Interviewer: What is the target, and where is its binding site?

Designer: It is a tail assembly chaperone from Eggerthellaceae, possibly just one domain of it. The site lies almost entirely on helices.

Interviewer: The target's sequence is: MAKIIAFGKLFEPLDIELGDETVHARIDLRDSSVNKNWELLRSSREKMEAIQEAGKALESACGPEADKIAKDMADLMRPAICGAIGEQSYLEILVACGDGEPVQPEEANMVMALVFSEIEVAIIDRIKAFKDHKAAHYLKEIANAQPEPHKA

The starting design, a 93-residue minibinder, is: MSDEADEILELLDKNSDYYKELKKMVRKVEKNNSSKARFKLFLLLFRFQSELYERAADYIDDGDDDGGDEDEAEYREKLAYLNKFLKWVFKRA

Structure prediction before any mutation:
Amino acid sequence: MAKIIAFGKLFEPLDIELGDETVHARIDLRDSSVNKNWELLRSSREKMEAIQEAGKALESACGPEADKIAKDMADLMRPAICGAIGEQSYLEILVACGDGEPVQPEEANMVMALVFSEIEVAIIDRIKAFKDHKAAHYLKEIANAQPEPHKA
Amino acid sequence: MSDEADEILELLDKNSDYYKELKKMVRKVEKNNSSKARFKLFLLLFRFQSELYERAADYIDDGDDDGGDEDEAEYREKLAYLNKFLKWVFKRA
Repeated sequence: MAKIIAFGKLFEPLDIELGDETVHARIDLRDSSVNKNWELLRSSREKMEAIQEAGKALESACGPEADKIAKDMADLMRPAICGAIGEQSYLEILVACGDGEPVQPEEANMVMALVFSEIEVAIIDRIKAFKDHKAAHYLKEIANAQPEPHKA
Repeated sequence: MSDEADEILELLDKNSDYYKELKKMVRKVEKNNSSKARFKLFLLLFRFQSELYERAADYIDDGDDDGGDEDEAEYREKLAYLNKFLKWVFKRA
């Protein structure tokens, strides 16, 4: 089995600037968490795509249907965001969006969509770095080089 | 419209239905920054993110390094521009 050497932080900082406030979150990129968080993001995005298609078909509809779609989208993003940055950071974003009191999740959908996307980028980068490191380590072993100390 | 929004729109495929609809929604938000207009823009941006994400997810799942590296690089570039665009929208909200 190829040896895995961690290259980056186990948590990546994510600073969310909201007016004069900044929420200092961190993205959980630990090996024990990253695949679970990736699957949450994928599952949530697939479900949001289905809702978006239904919402687009009802584009002329207003009021209750638009409100329901906004709430459903927020409800789908919440587990994936909370899994990656924690529930406390999620709540802090809602509070920062409101003038000291949390807004409803659906009122922060644009902020949360950005957060969701930054988490996706961070996880993709981590998985790519793991694949690149694994390939480089394997090629080192084949080239008959003595095993390096735990850093390549 | 700010220089940032113009630059981002110029980088999108002008022949796609996404470009025309996105440009229309940006103009609506600039003229009337209502919660309804911002929500419709959010849905459109989310759909665009989903298409970019799907290409990046194929790279991760398939493990095809040569083809995946080129698609992943394009995804990162377009996502960076989209995130810049989302930040522009935040500043107006």

How is each mutant judged?

Designer: Against the running best, which begins as the starting design. All structures and changes in binding are computed, not measured.

Interviewer: Is predicted binding better after the binder edit Asp65Ala?

Designer: Not better; about the same. This removes a negative charge from a loop, but neither version can be placed reliably on the target. The starting design stays.

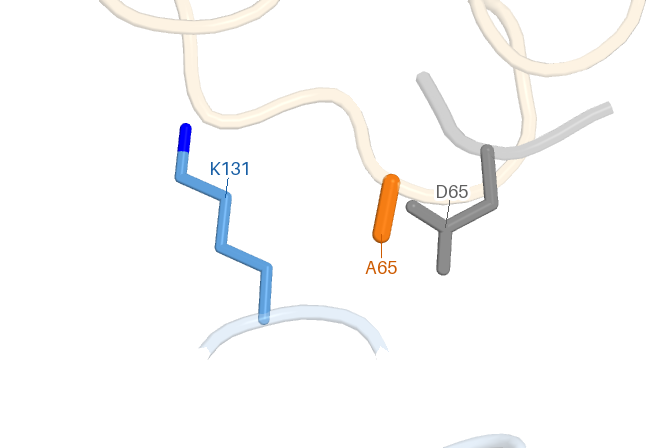
Asp65Ala with target Lys131, showing the old side chain in gray, the new one in orange and the target residue in blue. These views use one predicted model apiece and draw its polar contacts as dashes; the description keeps to bonds found in a majority of the models.

Interviewer: Should Asn83Ile count as a gain-of-binding mutant?

Designer: No, it is predicted to be neutral. A polar side chain on helix 4 becomes hydrophobic, yet the binder's placement remains uncertain, and the edit is dropped.

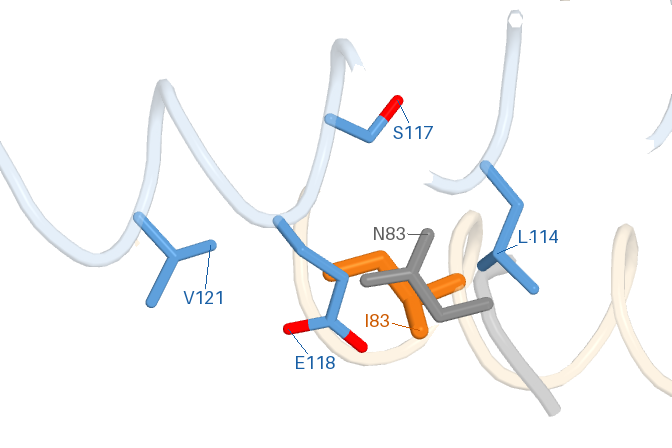
Asn83Ile with target Leu114, Ser117, Glu118 and Val121.

Interviewer: Choose a label for Gln49Asp with Arg76Asp: beneficial, detrimental or neutral.

Designer: Detrimental, by prediction. Helices 3 and 4 each gain an acid, but without a dependable complex before or after, contacts cannot explain the loss.

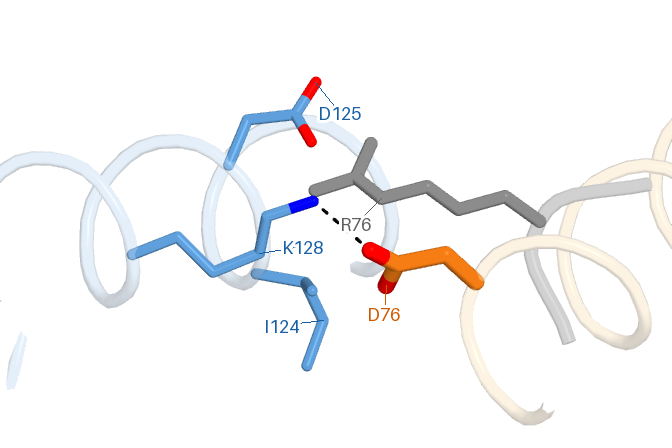
Arg76Asp with target Ile124, Asp125 and Lys128.

Interviewer: Does Ile60Ala improve binding?

Designer: No, predicted binding hardly moves. The alanine, on helix 3, grazes target Ile124 and Lys131, while the isoleucine has no trustworthy placement for comparison. The starting design remains the running best.

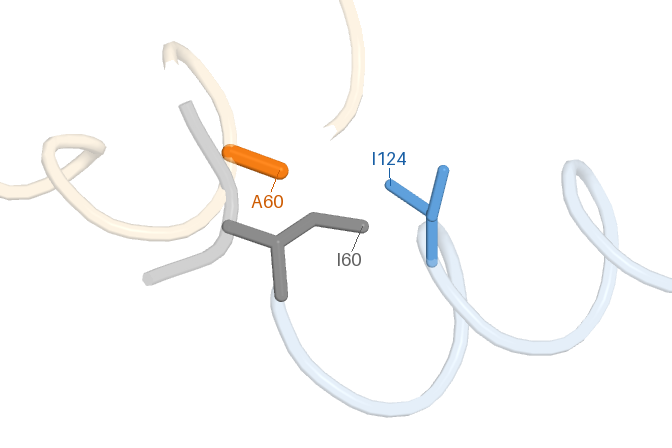
Ile60Ala with target Ile124, the old binder laid onto the new pose.

Interviewer: Is there a gain from Phe42His, Leu43Phe and Leu44Arg together?

Designer: No, a predicted loss. Neither version docks convincingly. Putting polar and charged groups into this hydrophobic stretch of helix 3 may be costly, but no single edit can be blamed.

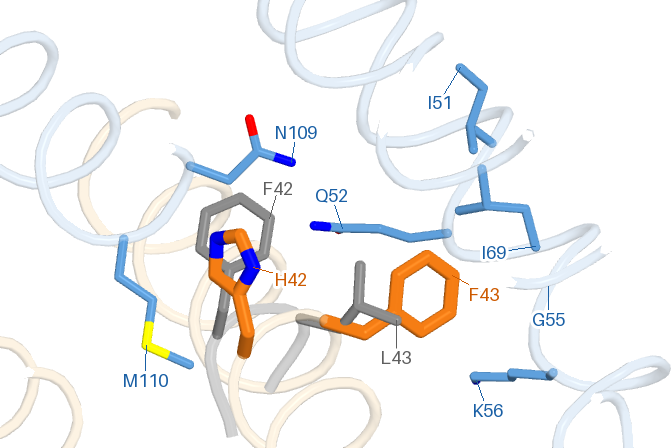
Phe42His and Leu43Phe with target residues including Gln52, Ile69, Asn109 and Met110.

Interviewer: Which label fits Leu44Phe, Glu72Ala and Leu86Lys?

Designer: Neutral in the prediction, so none is kept. Helix 3 gains an aromatic ring and helix 4 becomes more positive, with the binding arrangement still unresolved.

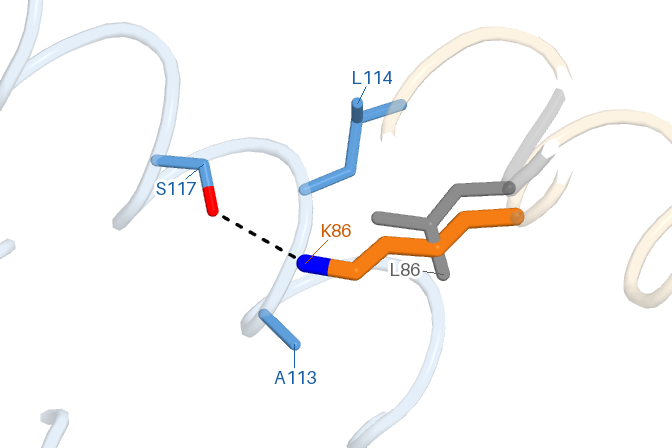
Leu86Lys with target Ala113, Leu114 and Ser117.

Interviewer: Is binding better after Asp65Asn, or not?

Designer: Not better; the prediction is essentially unchanged. Like alanine, asparagine removes this loop charge without settling where the binder sits.

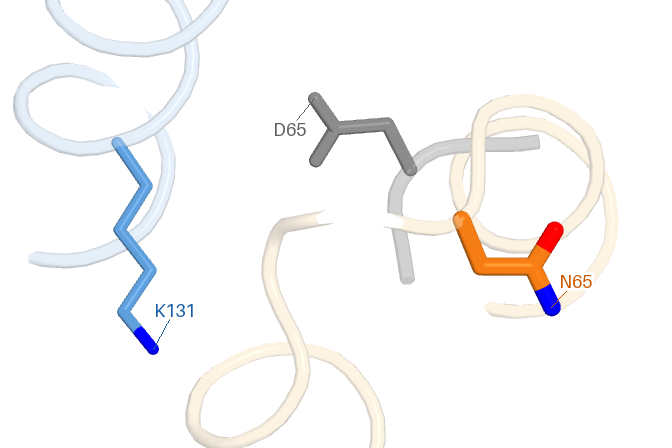
Asp65Asn with target Lys131.

Interviewer: Does Leu86Ile gain binding?

Designer: Yes, it is predicted to, and it becomes the running best. The previously uncertain binder now has a pose, with Ile86 on helix 4 lightly touching target Met110 and Leu114. Isoleucine branches closer to the backbone than leucine and may fit that hydrophobic patch better, though such faint contact is only a partial explanation.

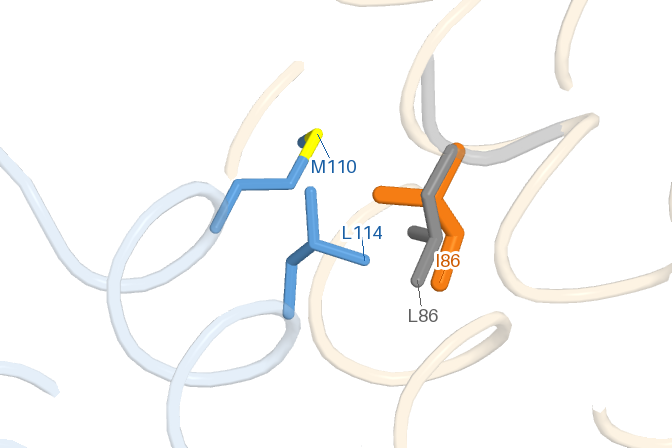
Leu86Ile with target Met110 and Leu114.

Interviewer: Is Ala56Pro beneficial, detrimental or neutral?

Designer: Strongly detrimental to predicted binding. The alanine only brushes target Ile124, yet with proline the reliable pose disappears. Proline cannot donate a backbone hydrogen bond, so it probably disrupts helix 3.

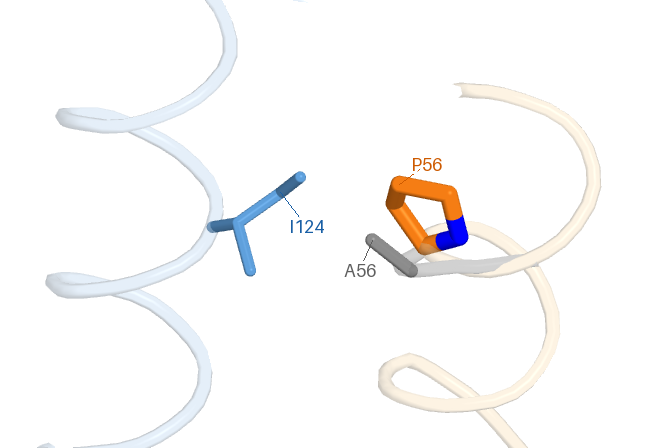
Ala56Pro with target Ile124.

Interviewer: Is binding better with Asp61Tyr?

Designer: Better, yes, as modelled, and the edit is carried forward. The aspartate on helix 3 forms a salt bridge with target Arg42. Tyrosine hydrogen-bonds to that arginine and lies against both it and target Trp38. The ring plausibly adds buried surface while preserving a polar link.

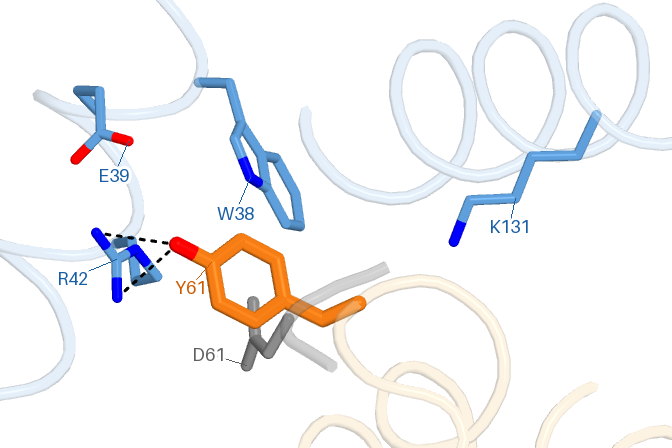
Asp61Tyr with target Trp38, Glu39, Arg42 and Lys131.

Interviewer: Would you call Asn32Asp a gain-of-binding edit?

Designer: No, its computed effect is neutral. Neither loop residue keeps contact with the target. A backbone hydrogen bond from binder Leu43 to target Gln52 is lost at no evident cost, and the running best stands.

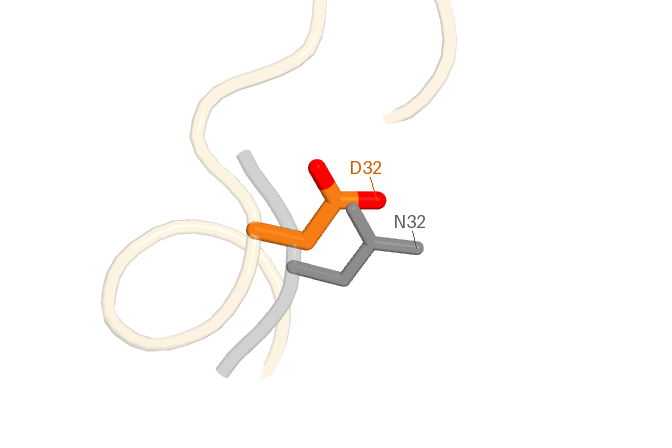
Asn32Asp, with no target residue near enough to draw.

Interviewer: How would you label Tyr53Ile with Phe90Asn?

Designer: Beneficial in the prediction, making a new running best. On helix 3, isoleucine keeps the tyrosine's contacts with target Arg45, Glu120 and Ile124 but gives up Trp38. On helix 4, phenylalanine rests against target Leu18, Val111 and Leu114, whereas asparagine meets Met110 and Val111 and hydrogen-bonds to the Met110 backbone. Smaller side chains may seat the helices better, but the credit cannot be divided.

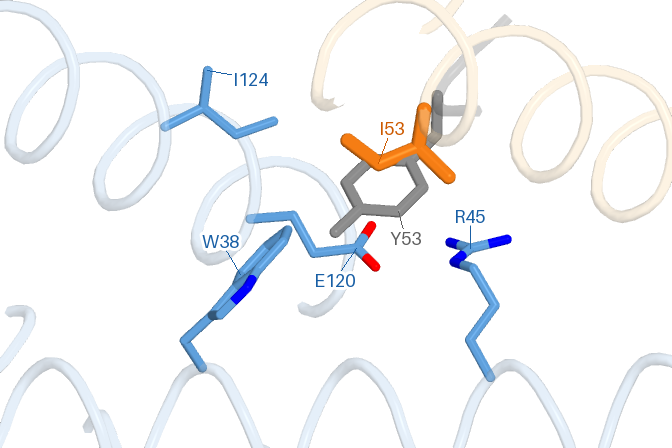
Tyr53Ile with target Trp38, Arg45, Glu120 and Ile124.

Interviewer: Do Tyr59Leu and Leu82Ala make binding better?

Designer: No, it is predicted to be far worse. The tyrosine on helix 3 leans on target Lys128 and Lys131, and leucine holds neither. Position 82, on helix 4, has no lasting contact either way. Binder Leu41 and Leu45 also leave target Met110, and binder Gln49 loses its hydrogen bond to target Arg45. New links from binder Asn83 to target Glu118 and binder Val89 to target Met110 apparently cannot compensate. Either edit could be responsible.

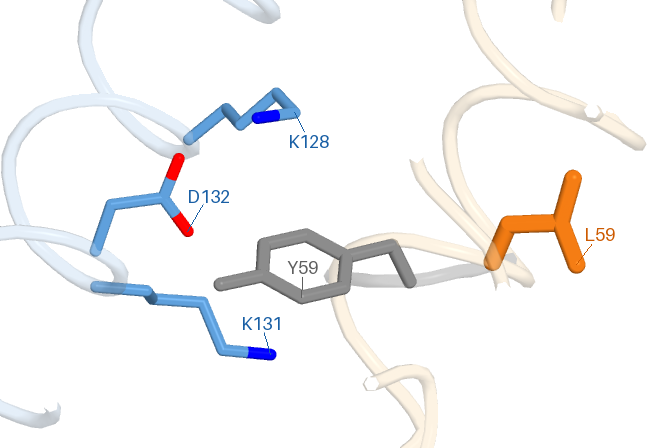
Tyr59Leu with target Lys128, Lys131 and Asp132.

Interviewer: Does the mutant with Ser35Lys, Asp71Lys and Phe85Ala gain binding?

Designer: Yes, a gain is predicted, and all three join the running best. Position 35 on helix 3 and positions 71 and 85 on helix 4 make no persistent target contact, before or after, so the effect looks indirect. Binder Leu43 picks up target Met73, binder Ser50 meets target Arg45, and binder Phe46 trades target Glu49 for Ala113. Binder Leu41 and Leu45 release target Met110. Which edit drives this shift is unclear.

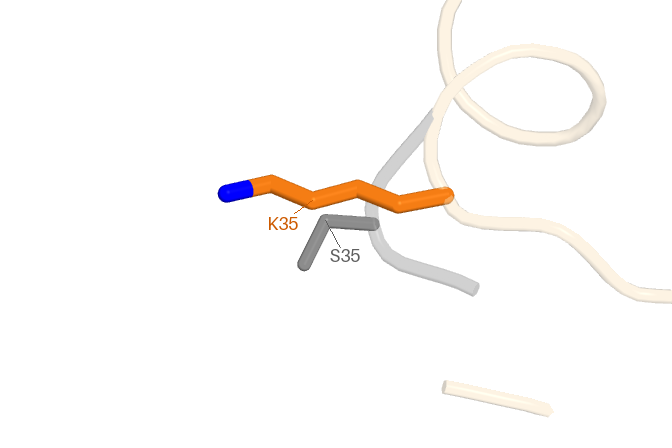
Ser35Lys, with no target residue within drawing range.

Interviewer: What label goes on Ala56Leu with Val89Ala?

Designer: Detrimental, as computed. Leucine on helix 3 makes fuller contact with target Ile124 than alanine does, and position 89 on helix 4 retains target Met110. Elsewhere, despite some new contacts, binder Phe42 and Phe46 lose target Ala113, and binder Leu43 exchanges target Met73 for Gln52. That lost hydrophobic packing may explain why the pair falls short.

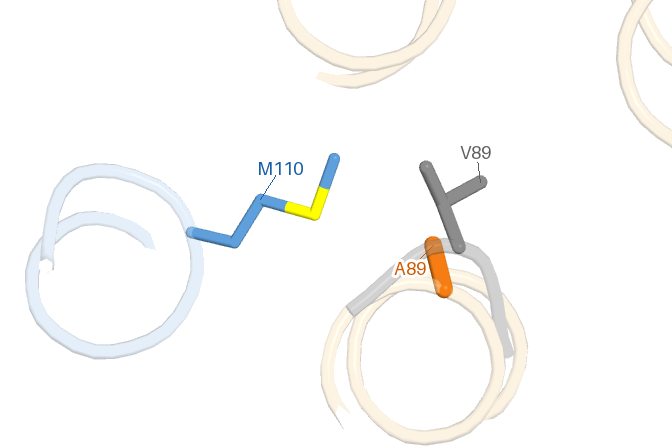
Val89Ala with target Met110.

Interviewer: Is binding any better after Asp65Val?

Designer: No, it is expected to stay about level. Neither side chain engages the target steadily from this loop, and aspartate stays.

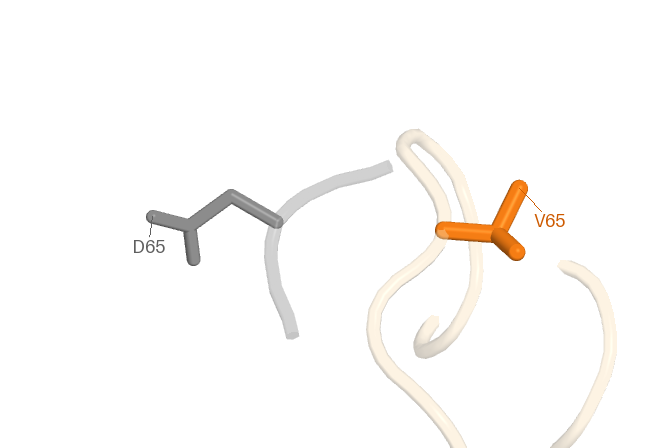
Asp65Val, the old binder laid onto the new pose, with no target residue close enough to show.

Interviewer: Should Arg47Lys with Ala57Gly be considered a gain?

Designer: No, it is a large predicted loss. Both sit on helix 3. The arginine only skims target Gln52, while lysine presses against it and comes near target Lys56, a like charge. The alanine rests on target Trp38, while glycine scarcely reaches that residue or target Ile124. Some contacts form elsewhere, but binder Gln49 loses target Arg45 and binder Phe39 loses target Ala70. Charge repulsion and glycine's tendency to loosen helices could both contribute.

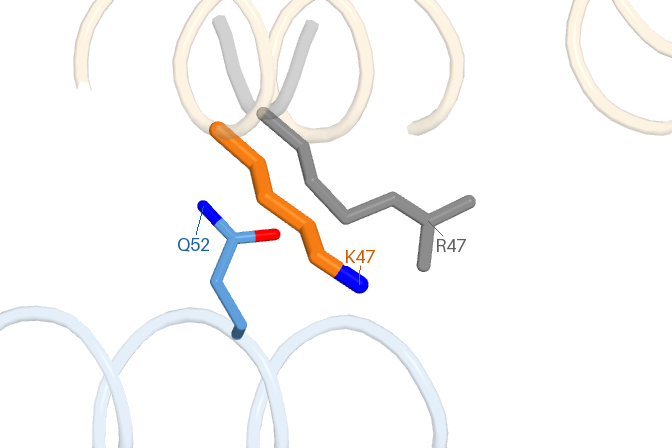
Arg47Lys with target Gln52.

Interviewer: Which design comes out best overall?

Designer: The one carrying Ser35Lys, Tyr53Ile, Asp61Tyr, Asp71Lys, Phe85Ala, Leu86Ile and Phe90Asn. Its predicted binding is far better than the starting design's, and its interface is modelled with confidence.

Its sequence is: MSDEADEILELLDKNSDYYKELKKMVRKVEKNNSKKARFKLFLLLFRFQSELIERAADYIYDGDDDGGDEKEAEYREKLAYLNKAIKWVNKRA

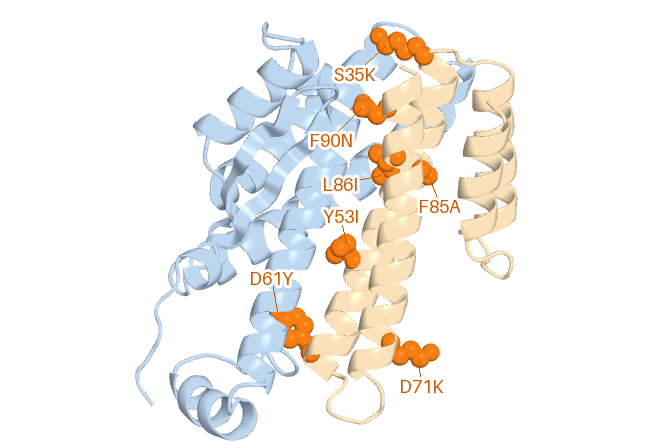
The whole final complex, with the target pale blue, the binder pale orange and side chains that differ from the start as orange spheres.

Interviewer: What does this target want from a binder?

Designer: The predictions favor two helices presenting hydrophobic side chains, supported by polar links. On helix 3, Phe39 fits against target Leu58, Ala66, Ile69 and Ala70, while binder Phe42, Leu43 and Phe46 gather around target Met73. The binder's polar Gln49 and Ser50 hydrogen-bond to target Arg45. Farther along, its Ile53 meets target Glu120, its small Ala57 meets target Trp38, and its Ile60 and Tyr61 share target Ile127. That tyrosine has changed partners, so its earlier hydrogen bond seems dispensable.

On helix 4, they favor branched Ile86 and Val89 and compact Asn90 against target Met110. Binder Asn83 hydrogen-bonds to target Ser117, and binder Glu72 and Arg76 form salt bridges with target Lys128 and Asp125, respectively.

They disfavor proline at binder position 56, and editing loop position 65 brings nothing. Less certainly, because the edits come in groups, they argue against glycine at 57, lysine at 47, acids at 49 and 76, a polar stretch at 42 to 44, leucine at 56 with alanine at 89, and leucine at 59 with alanine at 82.